User: A tyrosine sits on a helix of this ester cyclase from Cyanophyceae, with hydrophobic and acidic side chains around it. What does a minibinder need to fit there?

The target sequence is: MMYTQQTDYKTVIRDRFYHQAVDGNHLELIDEIFSPDCKFYASGEQEAVGRDAFKDYLSLFREALNFRHSVDDQIAEGDKVTTRWTVRGKHTKSLLGYEGRGNEVLYSGISIFEFNGSGQVVEVWSAFDQLGLHKQLGAAEPTPF

The starting binder, 63 residues long, is: HDDDDDDSDEELEREYERRVRELLLFIPLFNGRDFGFDDGQYDAVEAEVRRHLRRAVFERRRR

Folding the sequences together gives this model.
């Protein structure tokens, strides 16, 4: 199965993770896709969190944004899949201390998923436009002098 | 029922506090000060996380 592995991994991430688990709100699929010991790193080199915190994050953000992801690009090499993604949503409930005003939000990022020999994800590294997110949620722009 | 199992409640409370701590570590809480984000908003974010996770951890028990 090694020769079809990268195509399978891209499909798992695009279809099972983004389309079904995240956008379809079937977070139980996270337990099938990601190993129990999977390490999730947010933007920057911070401490890793586990699957529970990752599901909690998805649940919190989905509740406030009712978001959907598009997978804009995927690059696979070895046991890794890199995905460039875009989130589109509507800010209707409080998030990160900002009240929902019903505005559309749009932000993008990159996530790198590393698979183990059993075909489950064991590490995820992500970076995204955090400043852009805060501005769209309601952070005031600096007042020009 | 009414008496609620003390050990079960303590386990749920420890799980809740662990999940609150881990979620707060994962959420990006920076740059708010540059855009008017102050200490009160940091407190509001913690309250938001706690409210969300209280429903997730304790509400399921009643369904």
């Amino acid at each position: 199965m090694m020769y079809t592995q990268q195509t399978d991994y891209k499909t798992v991430i695009r279809d099972r993770f983004y389309h079904q688990a995240v956008d379809g709100n079937h977070l139980e699929l996270i337990d099938e896709i990601f190993s129990p010991d999977c390490k999730f790193y947010a933007s920057g080199e911070q401490e890793a969190v586990g699957r529970d915190a990752f599901k909690d994050y998805l649940s919190l953000f989905r509740e406030a944004l009712n978001f959907r992801h598009s997978v804009d690009d995927q690059i696979a090499e070895g046991d890794k899949v890199t995905t460039r993604w875009t989130v589109r949503g509507k800010h209707t409930k409080s998030l990160l201390g900002y009240e929902g005003r019903g505005n559309e939000v749009l932000y993008s990022g990159i996530s790198i998923f590393e698979f183990n020999g059993s075909g489950q994800v064991v590490e995820v590294w992500s970076a995204f436009d955090q400043l852009g997110l805060h501005k769209q949620l309601g952070a005031a722009e600096p007042t020009p002098f | 029922h009414d008496d609620d199992d003390d050990d079960s409640d303590e386990e749920l409370e420890r799980e809740y506090e662990r999940r609150v701590r881990e979620l707060l570590l994962f959420i990006p809480l920076f740059n708010g000060r540059d855009f008017g984000f102050d200490d009160g908003q940091y407190d509001a974010v913690e309250a938001e996380v706690r409210r969300h996770l209280r429903r997730a951890v304790f509400e399921r028990r009643r369904r």

Reply: All the structures and binding outcomes here come from computation, not measurement. That tyrosine is the target's Tyr57, and Leu23 and Phe26 of the binder's first helix rest against it. A binder loop then leads to a second helix, where Glu48 hydrogen-bonds to the target's Ser94 to Gly97 loop. Each design makes swaps in the template, the best binder so far.

User: What does L23F/F35N do?

Reply: It is predicted to be severely damaging. The binder's Phe23 keeps leucine's contacts with target Asp56 and Tyr57 and adds Leu60, but in the binder's loop, Asn35 loses phenylalanine's contact with target Leu131. Either extra bulk or lost hydrophobic contact could be responsible.

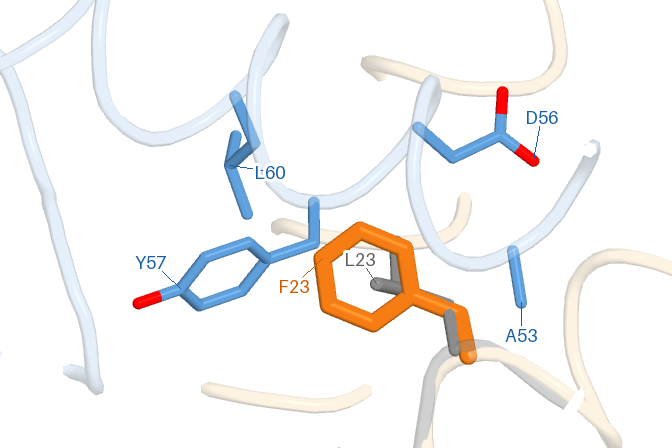
L23F is shown with the old side chain gray, the new one orange, and target Ala53, Asp56, Tyr57 and Leu60 blue. Here and below, any dashes link polar atoms that lie close in one sampled model; some don't hold up in repeat predictions, and the text doesn't count them.

User: And E22N/F35V?

Reply: This pair is predicted to be advantageous and enters the template. The binder's Val35 lies against target His134 instead of Leu131, which binder Phe30 now reaches. Binder position 22 only grazes the target, before and after. The smaller loop residue may let its neighbours settle, though neither swap is tested alone.

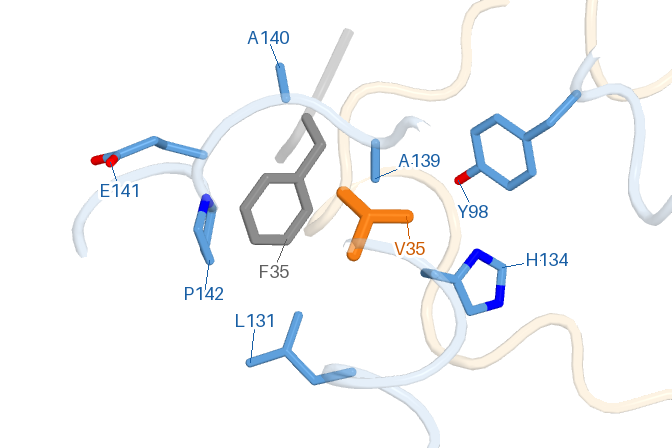
F35V is shown near target Tyr98, Leu131 and His134.

User: What about E48Y/V49W in the second helix?

Reply: The design is predicted to be severely damaging, and it cannot be placed reliably on the target. The binder gives up Glu48, whose carboxylate suits the backbone amides of target Leu95, Leu96 and Gly97. Losing those hydrogen bonds is a plausible cause, as is fitting tryptophan where valine only brushed target Leu60.

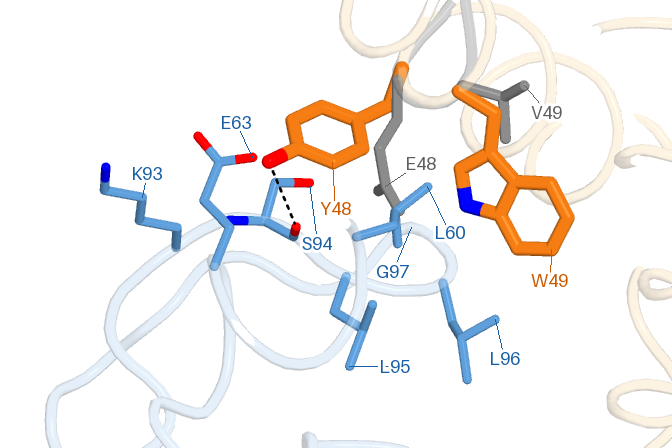
E48Y/V49W is shown with target Leu60, Glu63 and Lys93 through Gly97.

User: How does R18H/F26Y/E48Y/H52I fare?

Reply: It is predicted to be highly damaging. On the binder, His18 loses the salt bridge to target Asp52, Tyr48 trades glutamate's hydrogen-bond network for packing and a bond to the target's Ser94 backbone, and Ile52 cannot hydrogen-bond to target Ser59 or Glu63. Binder Tyr26 sits much as phenylalanine did, so the polar losses seem the likelier cause.

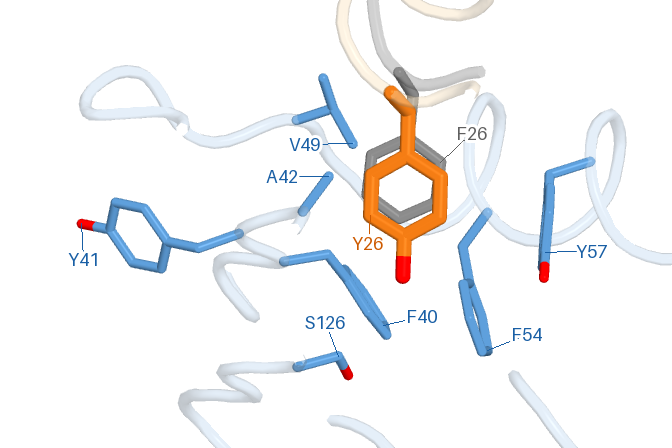
F26Y is shown among target Phe40, Ala42, Val49, Phe54 and Tyr57.

User: What happens with H52M alone?

Reply: That swap is predicted to be damaging. Methionine lies against target Asp56, Ser59 and Leu60, but lacks histidine's hydrogen bonds to target Ser59, Glu63 and the Leu60 backbone. Covering this part of the helix apparently does not replace pairing with its polar groups.

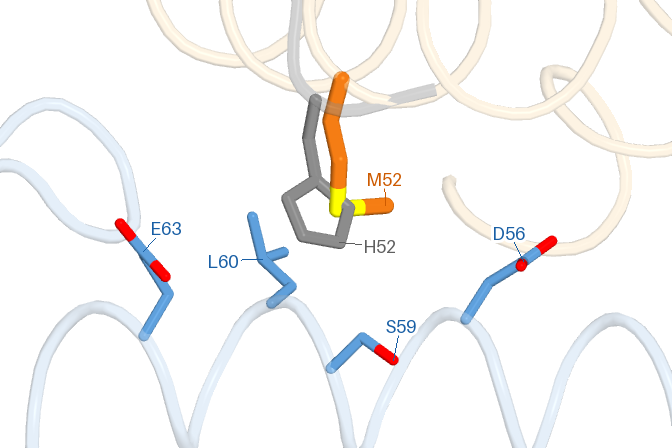
H52M is shown beside target Asp56, Ser59, Leu60 and Glu63.

User: And F30T/V35F/E48S/L53K?

Reply: Together these are predicted to be severely damaging, with no dependable placement of the binder. In the template, binder Phe30, Val35 and Leu53 all provide packing, and serine is probably too short to replace binder Glu48 at the target loop. The blame cannot be divided among them.

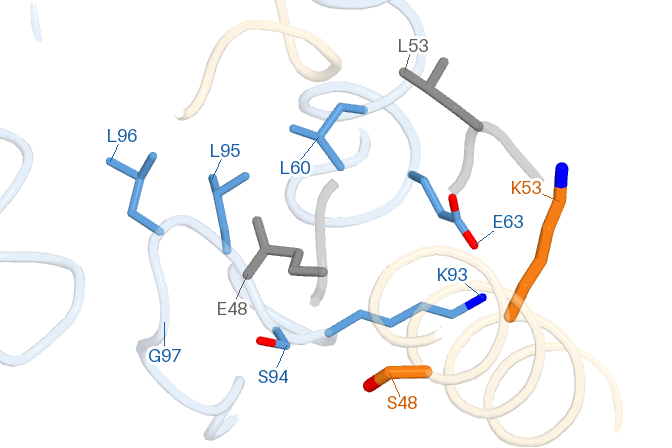
E48S/L53K is laid onto the earlier design's pose, near target Leu60, Glu63 and Lys93 through Gly97.

User: What comes of Q41M/R55Y?

Reply: The pair is predicted to be damaging. Binder Met41 still touches target Tyr98 but drops glutamine's hydrogen bond to the target's Leu96 backbone. Binder Tyr55 finds no lasting partner, whereas arginine formed a salt bridge with target Glu63. Both swaps remove polar links that may steady the second helix.

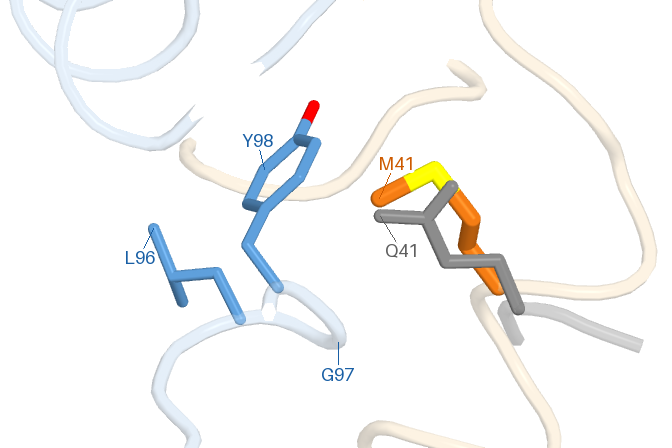
Q41M is shown with target Leu96, Gly97 and Tyr98.

User: What does D34W do in the loop?

Reply: It is predicted to be tolerated, with no real change, so the template stays. Tryptophan reaches target Gln130, where aspartate had no stable contact. The binder shifts, bringing its Ile27 from target Leu96 to Tyr57 and separating its Arg18 from target Asp52. Gains and losses may cancel.

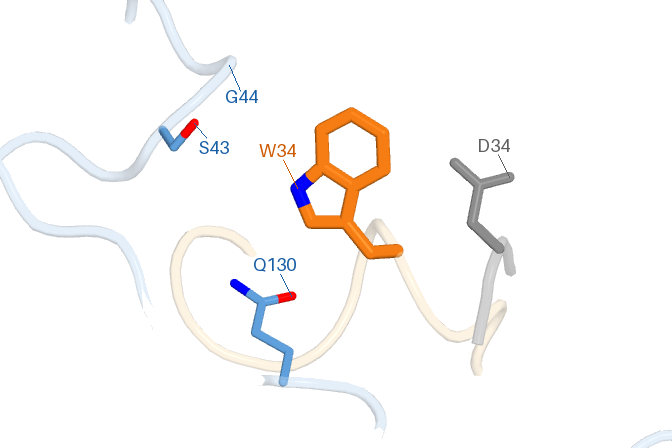
D34W is shown near target Ser43, Gly44 and Gln130, with the old binder laid onto the new pose.

User: And P28I in the first helix?

Reply: This swap is predicted to be advantageous and is carried forward. Proline touched target Phe61, Leu96, Phe128 and Gln130, while isoleucine has no steady partner, so its own contacts do not explain the gain. The binder shifts: its Leu25 meets target Glu47, its Phe26 meets target Ala53 and its Ile27 meets target Tyr57, though its Arg18 salt bridge is lost. Proline lacks the amide hydrogen that helices use, so removing it may let this helix sit better.

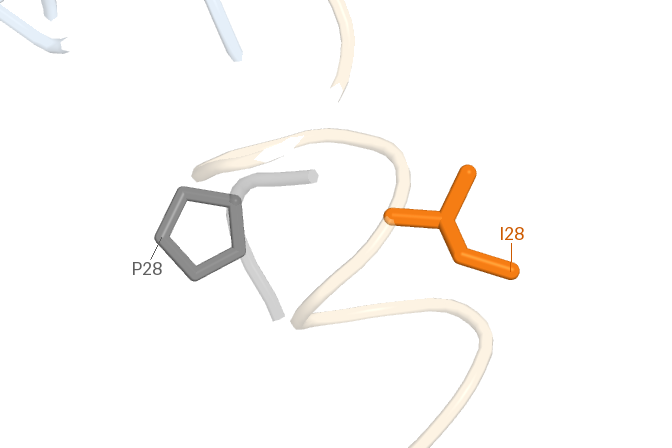
P28I is shown with the old binder laid onto the new pose and no target residue near enough to draw.

User: What about D9E?

Reply: It is predicted to be tolerated, making no appreciable difference, and is not kept. Neither acidic side chain engages the target.

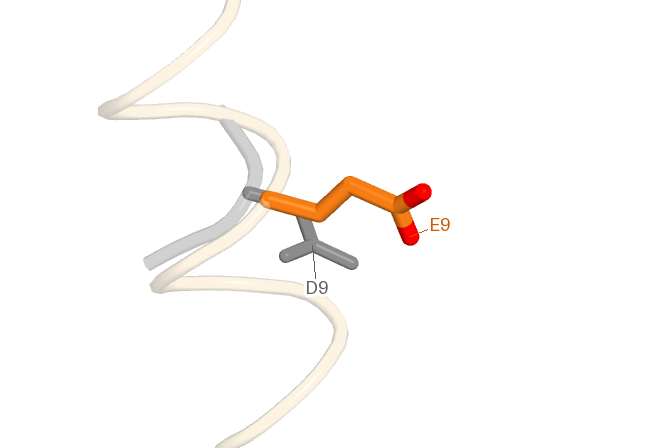
D9E is shown with no target residue close enough to draw.

User: How does F26T fare?

Reply: Threonine is predicted to be tolerated, leaving the template as it is. It keeps contact with target Val49 and Tyr57 while giving up Phe40, Ala53 and Phe54. Binder Phe30 gains contact with target Tyr57, which may compensate.

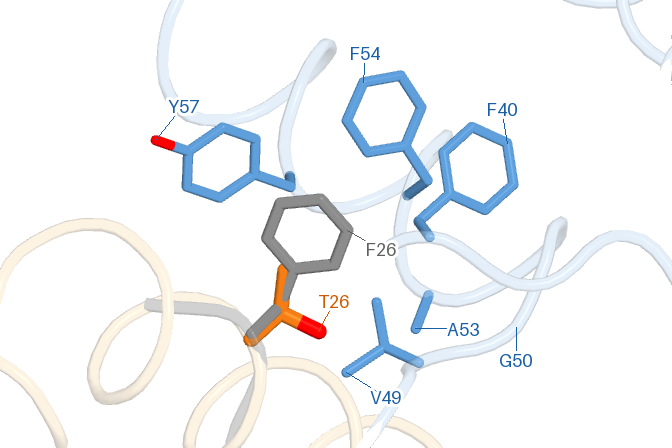
F26T is shown among target Phe40, Val49, Ala53, Phe54 and Tyr57.

User: And F30L?

Reply: Leucine here is predicted to be damaging. In the shifted pose, binder Phe30 rests on target Phe40, Tyr41, Ala42 and Val49. Leucine keeps Ala42 and the backbone bond to target Gln130, but turns toward target Tyr57 and Phe128, and binder Asn31 loses its hydrogen bonds to target Tyr57 and His134. The broad ring probably fits the strand better and helps position its neighbour.

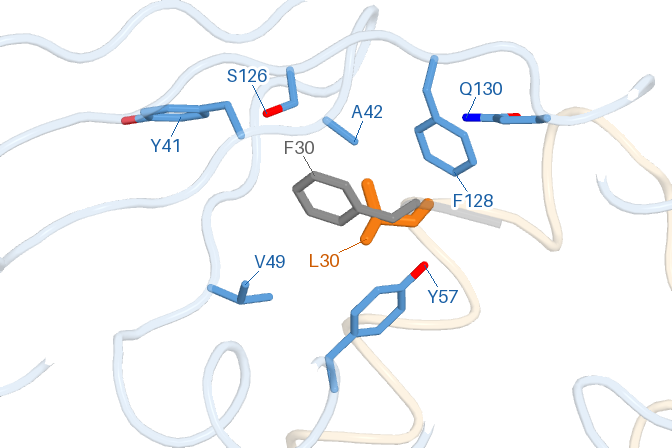
F30L is shown with target Tyr41, Ala42, Tyr57, Phe128 and Gln130.

User: What does F26M do?

Reply: The swap is predicted to be tolerated, about level with the template, and is not adopted. Methionine keeps target Val49, Ala53, Phe54 and Tyr57, losing Phe40. Together with threonine, it suggests that binder position 26 needs no aromatic ring.

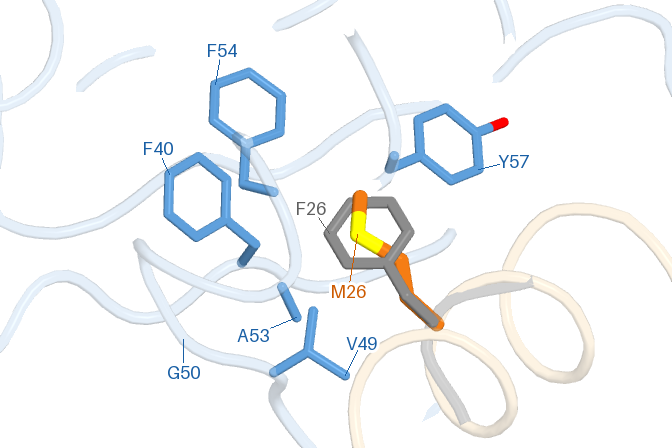
F26M is shown among target Phe40, Val49, Ala53, Phe54 and Tyr57.

User: What about L23F/R33I?

Reply: This design is predicted to be severely damaging. Binder Phe23 again adds target Leu60, while binder Ile33 loses arginine's salt bridge to target Glu45. The binder's Ile27 and Asn31 also stop packing against target Tyr57. Both designs with L23F fare very poorly, which suggests crowding, but each includes another swap.

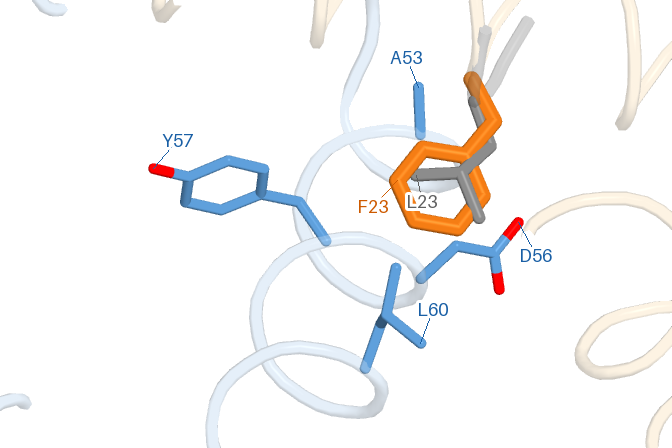
L23F is shown beside target Ala53, Asp56, Tyr57 and Leu60.

User: And L29S/F30A/R33K/A44K?

Reply: The combination is predicted to be damaging. Binder Ser29 loses target Glu47, and binder Ala30 no longer reaches the target's Phe40 to Ala42 strand. The binder's Lys33 keeps the charge but not the bridge to target Glu45, and its position 44 stays peripheral. The lost ring fits the F30L result, though other losses may contribute.

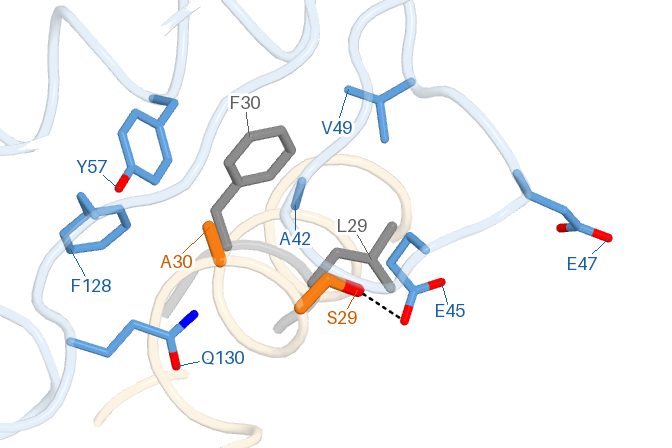
F30A/L29S is shown with target Ala42, Glu45, Glu47, Tyr57 and Gln130.

User: How does R19Y/L29N/D34T/V35L turn out?

Reply: It is predicted to be damaging. Binder Tyr19 replaces a salt bridge to target Asp56 with hydrogen bonds and nearby packing. The binder's Asn29 loses target Glu47, its Thr34 loses target Gln130, and its Leu35 keeps valine's partners. A neutral side chain may serve the acidic helix less well than arginine, but that swap is not isolated.

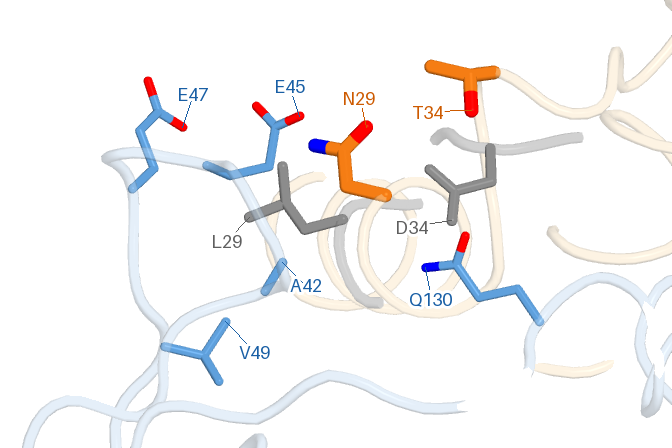
L29N/D34T is shown near target Glu45, Glu47 and Gln130.

User: What happens with R19H/L53Y?

Reply: These swaps are predicted to be strongly damaging. Binder His19 hardly reaches target Asp56, so the salt bridge goes, while binder Tyr53 adds a hydrogen bond to that aspartate. The new bond may be a poor substitute for charge pairing, or the larger ring may fit badly.

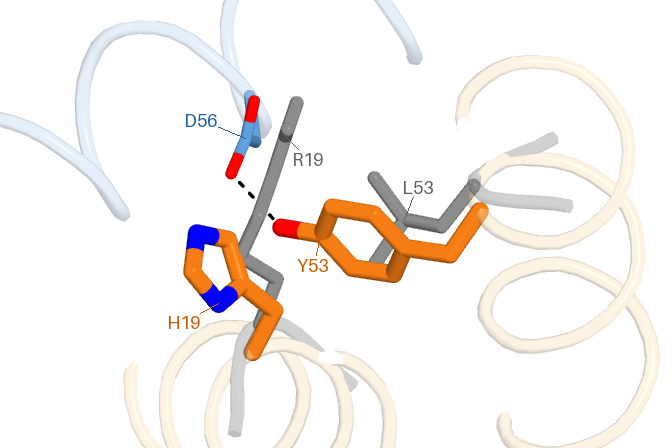
L53Y/R19H is shown around target Asp56.

User: And N22I/D34T/V35T/F37L?

Reply: The set is predicted to be damaging. Binder Thr34 and Thr35 hydrogen-bond to target Gln130 and His134 respectively, but position 35 loses target Leu131, and binder Leu37 only skims the histidine that phenylalanine rested on. Binder position 22 stays marginal. Hydrophobic cover may matter more here than added hydrogen bonds.

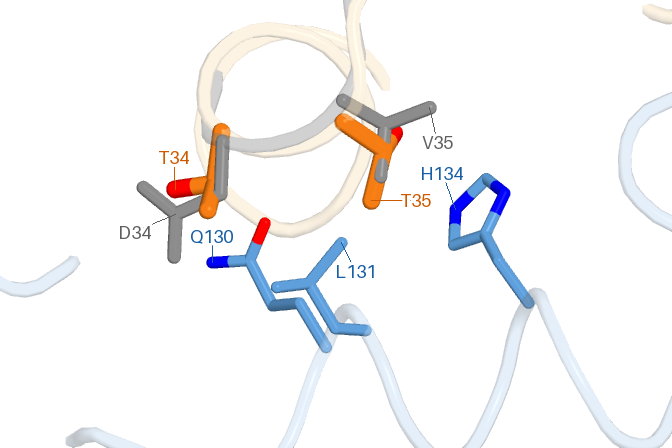
V35T/D34T is shown with target Gln130, Leu131 and His134.

User: What about I28E/D34V/G36P/V45I?

Reply: This design is predicted to be advantageous and becomes the template. Binder Ile45 keeps valine's contact with target Leu96, which binder Phe37 now also reaches. Binder Val34 stays against target Gln130 without the earlier backbone bond, and the binder's positions 28 and 36 still have no stable contacts. Fuller packing, or a loop stiffened by proline, could explain the gain, but no single swap can be credited.

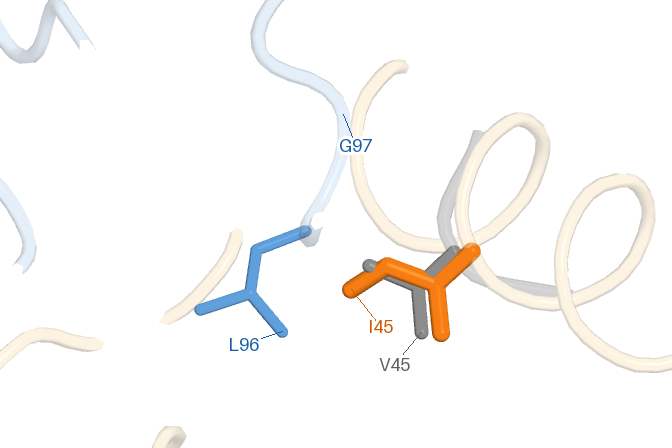
V45I is shown beside target Leu96 and Gly97.

User: Which design is best overall, and what does this target want?

Reply: The best carries E22N/P28E/D34V/F35V/G36P/V45I. Its predicted binding is far better than the starting design's, and its interface is modelled with confidence.

Its sequence is: HDDDDDDSDEELEREYERRVRNLLLFIELFNGRVVPFDDGQYDAIEAEVRRHLRRAVFERRRR

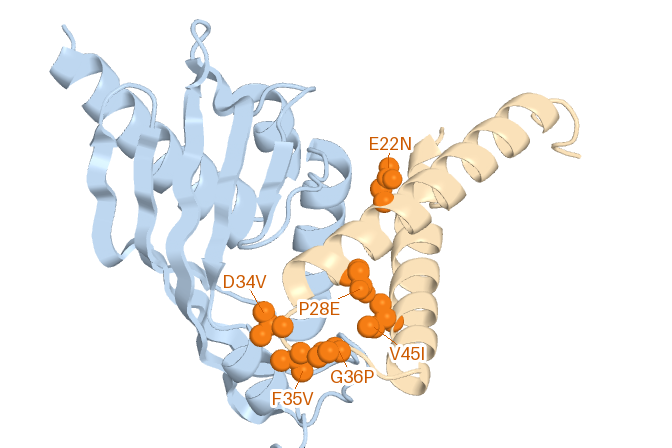
The whole final complex is shown with the target pale blue, the binder pale orange and side chains that differ from the start as orange spheres.

The predictions favor a hydrophobic centre with polar anchors around it. On the binder's first helix, Leu23, Ile27 and Asn31 meet target Tyr57, and an aromatic Phe30 covers the target's Phe40 to Ala42 strand. Binder position 26 accepts phenylalanine, methionine or threonine, while position 28 does better without proline. The binder's nonpolar Val35, Phe37 and Ile45 cover the target's Leu96, Leu131 and His134.

Around that centre, they favor binder His52 bonding to target Ser59 and Glu63, binder Glu48 and Gln41 bonding to the target loop around Leu96, and binder arginines 19, 33 and 55 facing target Asp56, Glu45 and Glu63 respectively. Of these anchors, only His52 is tested alone. The predictions argue against trading them for hydrophobic bulk, against shrinking binder Phe30 and, less certainly, against enlarging binder Leu23.